Client: Which surface of the target does this antibody cover?

Consultant: A largely helical patch of human lysosomal thioesterase PPT2, where aromatic and aliphatic side chains lie among charged and polar ones. The structures and the changes in binding all come from computer prediction, with nothing measured at the bench.

Client: Here is the target: SYKPVIVVHGLFDSSYSFRHLLEYINETHPGTVVTVLDLFDGRESLRPLWEQVQGFREAVVPIMAKAPQGVHLICYSQGGLVCRALLSVMDDHNVDSFISLSSPQMGQYGDTDYLKWLFPTSMRSNLYRICYSPWGQEFSICNYWHDPHHDDLYLNASSFLALINGERDHPNATVWRKNFLRVGHLVLIGGPDDGVITPWQSSFFGFYDANETVLEMEEQLVYLRDSFGLKTLLARGAIVRCPMAGISHTAWHSNRTLYETCIEPWLS

And here is the starting Fv: VH: QVQLVQSGAEVKKPGSSVKVSCKASGGTFSSYAISWVRQAPGQGLEYLGYIIPIFGTANYNEKFKGRVTITADKSTSTAYMELSSLRSEDTAVYYCARVGYDSYGYEPFDYWGQGTMVTVSS VL: DVVMTQSPLSLPVTLGQPASISCRSSQSLVYSDGNTYLYWFQQRPGQSPRRLIYKVSNRDSGVPDRFSGSGSGTDFTLKISRVEAEDVGVYYCMQGTHTPYTFGQGTKLEIK

How do we refer to their residues?

Consultant: Binder positions take H: for the heavy chain or L: for the light, and target residues have no prefix. Numbering is sequential along each chain and follows no antibody scheme. Each variant is compared with its parent, the best design so far.

Client: Start in CDR-L3, with H to E at position L:98 and T to W at position L:99. The histidine has no stable contact, and the threonine grazes E138. Is the binder predicted to bind better?

Consultant: No, about the same, so the parent stays. The tryptophan rests against E138, while H:Y47 gains a hydrogen bond to W135 and L:Y101 one to the backbone of P134. These added contacts bring no clear benefit in this pairing.

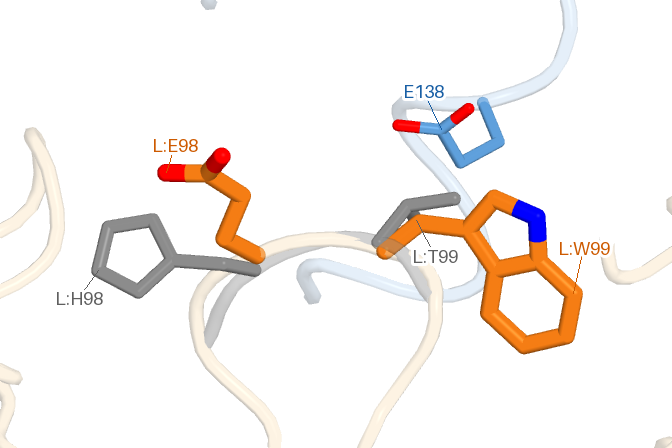
T to W at position L:99 and H to E at position L:98 are shown with E138, with old side chains gray, new ones orange and target residues blue. Each close-up shows one of several predicted models, with close polar atoms joined by dashes; a bond that most other predictions lack is treated as absent in the text.

Client: In CDR-H2, take I to L at position H:52, A to W at position H:58 and N to L at position H:59. The isoleucine sits against I130 and F139. The other two brush R47, and the asparagine also skims E138 and F139. Is this variant an improvement?

Consultant: No, a large predicted regression, and it is dropped. The binder cannot be placed reliably, so its new contacts are unknown. Altered branching or the tryptophan's bulk may spoil the loop's fit, but no single mutation can be blamed.

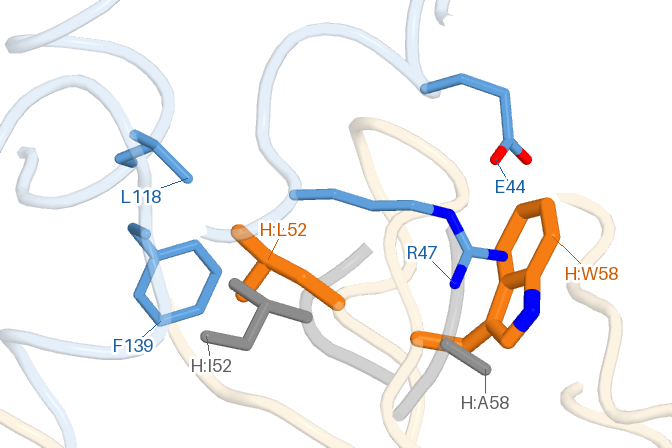
I to L at position H:52 and A to W at position H:58 appear with E44, R47, L118 and F139, the parent overlaid on the new pose.

Client: Suppose it carries V to G at position H:99 in CDR-H3, plus H to Q at position L:98, T to F at position L:99 and Y to F at position L:101. The valine and tyrosine both lie against W135, the threonine grazes E138, and the histidine has no regular partner. How would it fare?

Consultant: Likely better, by the prediction, and it becomes the parent. L:F99 meets E138, and L:F101 contacts P134 as well as W135. Neither H:G99 nor L:Q98 holds a contact. Removing the valine's bulk and the tyrosine's hydroxyl may let W135 settle into a less polar pocket, though the four mutations share the credit.

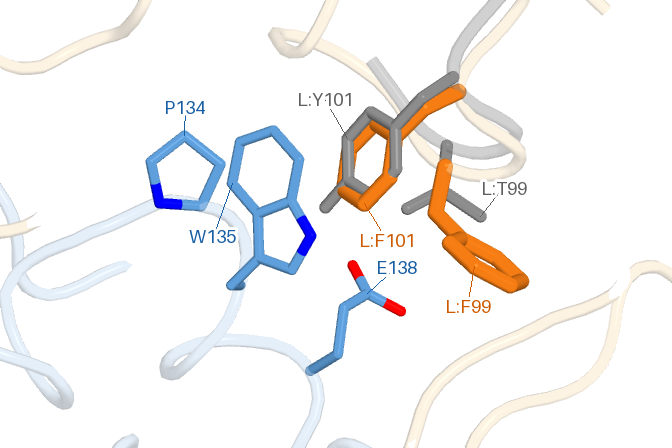
Y to F at position L:101 and T to F at position L:99 are shown with P134, W135 and E138.

Client: Is Q to K at position L:98 alone, where the glutamine does not engage the target, an upgrade or a downgrade?

Consultant: Neither; a sideways move in predicted binding, and the glutamine stays. The lysine finds no partner either. Elsewhere, H:N59 meets F139, H:Y101 meets I130, and H:K74 shifts from L118 to F119. Position L:98 seems tolerant because it lies off the interface.

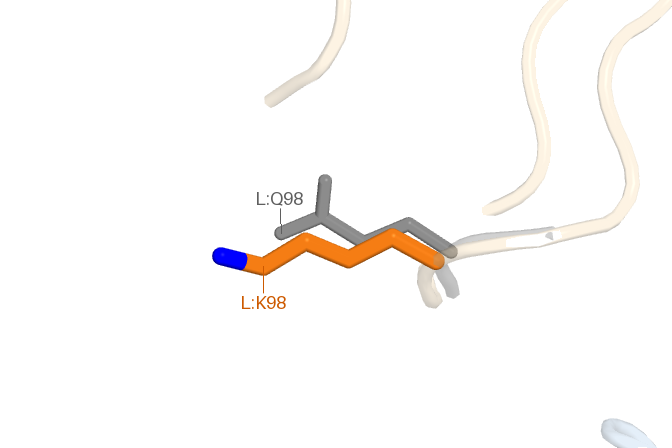
Q to K at position L:98 is shown, with no target residue near enough to draw.

Client: Consider S to D at position H:31 in CDR-H1 and S to D at position H:103 in CDR-H3. The first serine just reaches I130, and the second has no lasting contact. Is predicted binding tighter or looser?

Consultant: Tighter, as modelled, and both mutations carry forward. H:D31 lies against M123, while H:D103 stays unengaged. The new packing may help, as may negative charge near a surface bearing R129, but this pair cannot separate those effects.

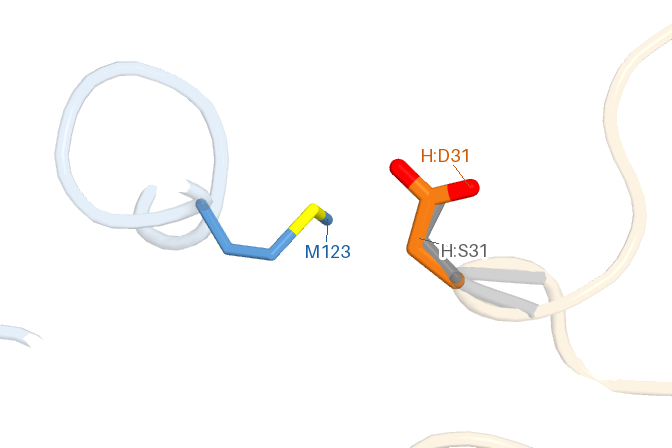
S to D at position H:31 is shown with M123.

Client: H:N59 now hydrogen-bonds to R47, and L:Q98 remains free. Is the binder expected to do better with N to R at position H:59 and Q to T at position L:98?

Consultant: No, predicted binding is about the same, and the parent stands. The arginine forms salt bridges with E51 and E138 and touches P48 and F139, but it also sits near the positive R47. Attraction and repulsion may cancel. The threonine makes no stable contact.

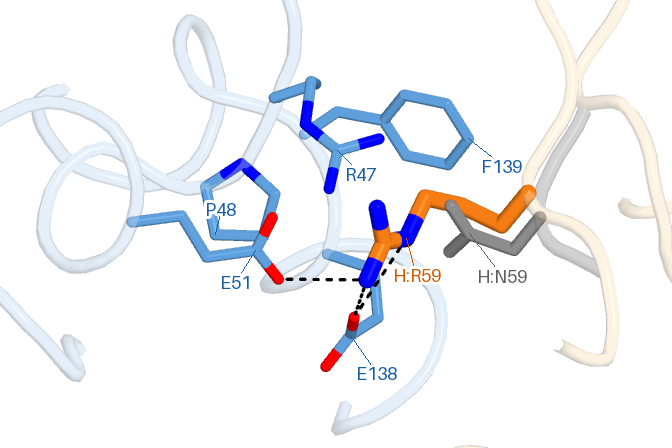
N to R at position H:59 is shown among R47, P48, E51, E138 and F139.

Client: In CDR-L1, L:D33 touches N156 and A157, and its backbone hydrogen-bonds to that of N156. Is D to S at position L:33 an improvement?

Consultant: No; computed binding is neither better nor worse, so the aspartate remains. Serine gives up A157 but keeps N156 and the hydrogen bond. A bond between backbones needs no particular side chain, which probably explains the tolerance.

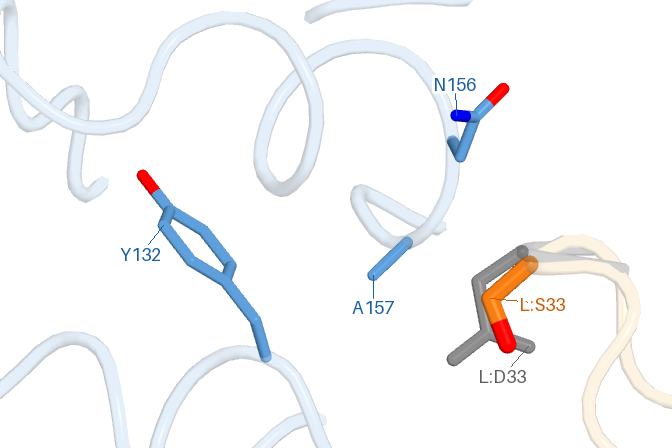
D to S at position L:33 is shown with Y132, N156 and A157.

Client: How would it fare with Y to T at position H:104, a CDR-H3 tyrosine without a consistent target contact?

Consultant: It is expected to be on par with the parent, which is kept. Threonine is equally unengaged, so the ring appears dispensable. Shifts elsewhere, including a hydrogen bond from H:Y32 to R129, make no net difference.

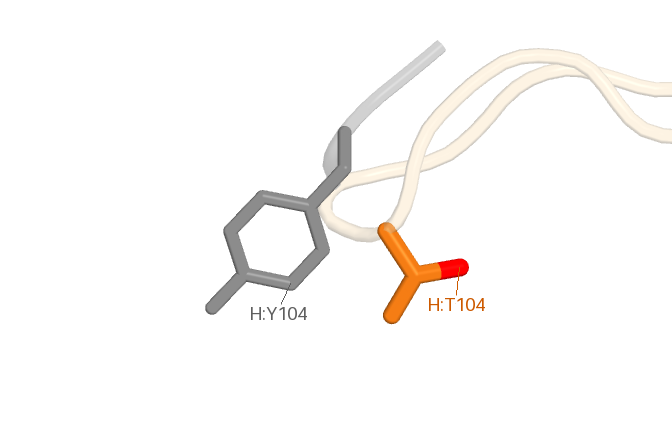
Y to T at position H:104 is shown, with no target residue in drawing range.

Client: Take G to S at position H:100 with F to W at position L:99. The glycine has no firm contact, and the phenylalanine leans on E138. Upgrade or downgrade?

Consultant: A predicted upgrade, and the new parent. The tryptophan stays on E138, and the serine has no target partner. Framework H:Y47 gains a hydrogen bond to W135, and H:N59 settles against E138 and F139. Serine may stiffen CDR-H3 while the larger ring fills space. Tryptophan here brings no gain in the earlier pairing, so it cannot simply take the credit.

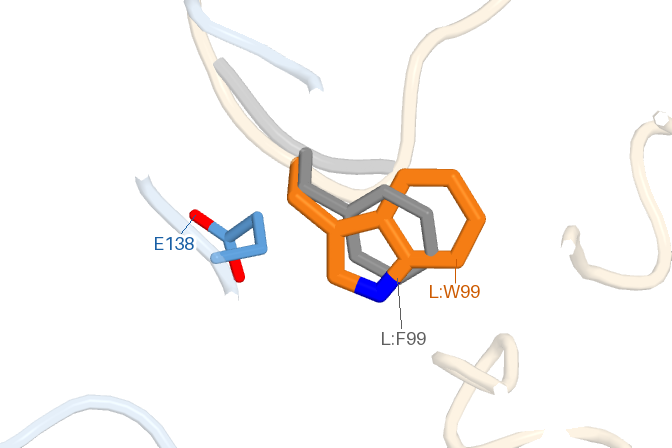
F to W at position L:99 is shown beside E138.

Client: H:F55 in CDR-H2 nestles among L127, F139, I141 and C142. Is F to S at position H:55 predicted to make a tighter or a looser binder?

Consultant: Far looser in the prediction, with no dependable placement on the target, so the phenylalanine stays. This mutation comes alone, making the cause clear. A small polar serine presumably cannot fill the hydrophobic hollow that the ring occupies.

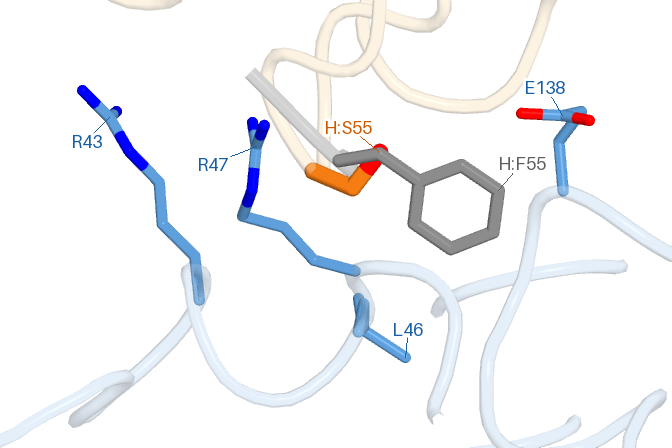
F to S at position H:55 appears with R43, L46, R47 and E138, the parent overlaid on the new pose.

Client: Is it predicted to bind better with A to S at position H:33, D to S at position H:103 and Q to K at position L:98? Of the old residues, only the CDR-H1 alanine holds a contact, with W135.

Consultant: No, it is predicted to bind worse and is set aside. H:S33 loses W135, although L:Y39 picks up a contact there, and the other two stay unengaged. A hydroxyl may suit that ring's surroundings poorly. The lysine alone makes no difference in an earlier parent, but losing H:D103 could contribute.

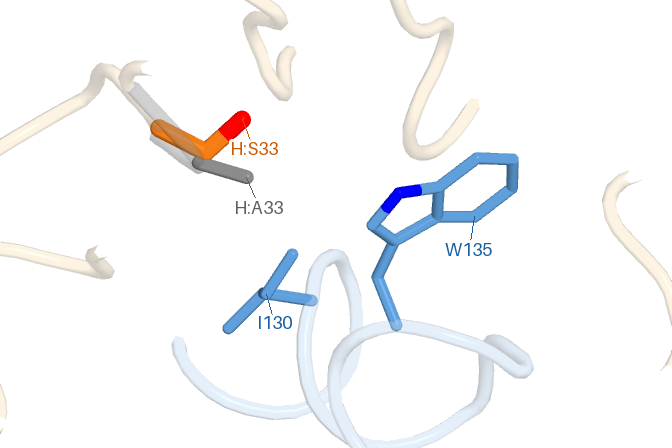
A to S at position H:33 is shown with I130 and W135.

Client: H:Y101 in CDR-H3 spans R129 and I130, and L:S32 in CDR-L1 hydrogen-bonds to the backbone of N156. Is Y to I at position H:101 with S to A at position L:32 an improvement?

Consultant: No, a modelled regression, and it is not kept. Isoleucine retains R129 but loses I130. Alanine only skims N156 and R168, and the neighbouring backbone bond from L:D33 goes too. These losses, on either chain, seem to outweigh gains that include a salt bridge from H:D103 to R129.

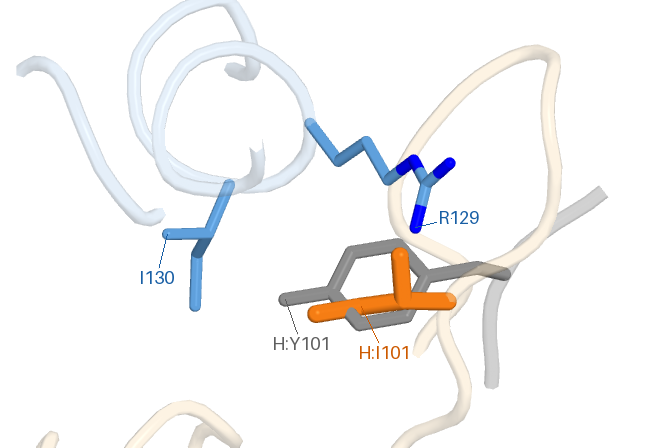
Y to I at position H:101 is shown with R129 and I130.

Client: How would it fare with Y to H at position H:50, D to S at position H:103 and Q to K at position L:98? Only the CDR-H2 tyrosine engages the target, lying against W135 and F139 and hydrogen-bonding to the W135 backbone.

Consultant: Far worse, the prediction says, so the parent holds. Histidine keeps those contacts and adds E138, and the other two remain free, so the contacts don't explain the drop. The same companion mutations accompany a smaller loss in the H:33 variant, which suggests that a smaller, more polar ring suits this spot badly.

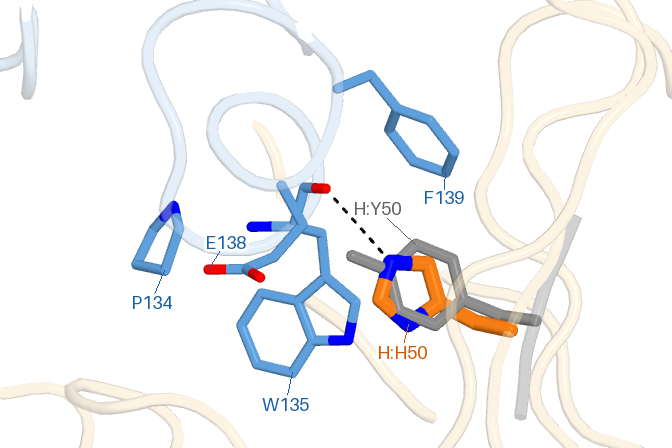
Y to H at position H:50 is shown with P134, W135, E138 and F139.

Client: Now pair those same mutations at the unengaged H:103 and L:98 with N to E at position H:59. The asparagine hydrogen-bonds to R47 and E138 and touches F139. Upgrade or downgrade?

Consultant: A predicted downgrade, also discarded. Glutamate forms a salt bridge with R47, but it sits near the negative E138 and loses F139. A neutral amide may be better suited to serving both opposite charges. The companions again make no stable contact, though removing H:D103 may share the blame.

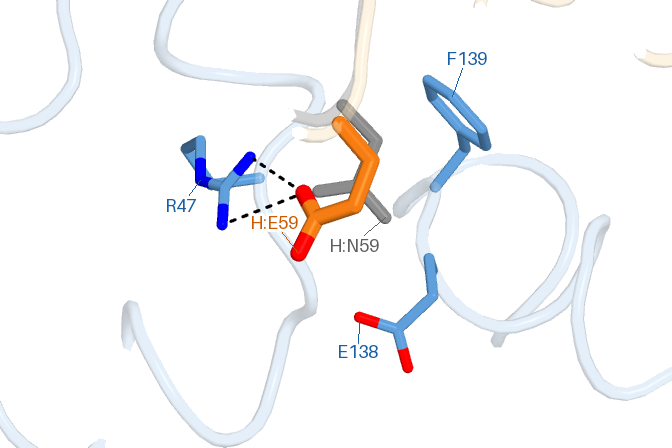
N to E at position H:59 is shown with R47, E138 and F139.

Client: Which design comes out best overall?

Consultant: The one carrying H:D31, H:G99, H:S100, H:D103, L:Q98, L:W99 and L:F101. It is predicted to bind far better than the start, with a confidently modelled interface. Its sequence is: VH: QVQLVQSGAEVKKPGSSVKVSCKASGGTFSDYAISWVRQAPGQGLEYLGYIIPIFGTANYNEKFKGRVTITADKSTSTAYMELSSLRSEDTAVYYCARGSYDDYGYEPFDYWGQGTMVTVSS VL: DVVMTQSPLSLPVTLGQPASISCRSSQSLVYSDGNTYLYWFQQRPGQSPRRLIYKVSNRDSGVPDRFSGSGSGTDFTLKISRVEAEDVGVYYCMQGTQWPFTFGQGTKLEIK

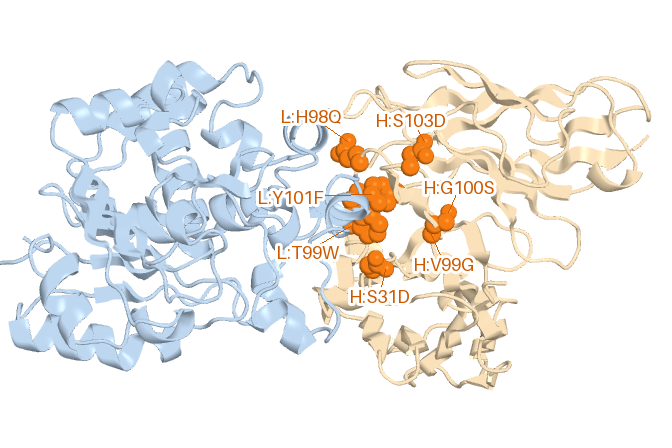
The final complex is shown with the target pale blue, the binder pale orange and side chains that differ from the start as orange spheres.

Client: So what does this target want from a binder?

Consultant: The predictions favor hydrophobic and aromatic cover over W135, F139 and their neighbours. That means phenylalanine at H:55 and, on less isolated evidence, tyrosine at H:50, isoleucine at H:52 and alanine at H:33. Tyrosine at H:101 covers R129 and I130. The favored combinations put phenylalanine at L:101 against P134 and W135, a large aromatic at L:99 against E138, small residues at H:99 and H:100, and aspartates at H:31 and H:103.

At the polar edges, they favor keeping serine at L:32 for the N156 backbone and asparagine at H:59 between R47 and E138, where neither charge brings a gain. L:98, L:33 and H:104 appear to tolerate change. Avoid shrinking the central aromatics, adding polarity beside W135 or remodelling several CDR-H2 positions at once, and do not assume that a new salt bridge improves predicted binding.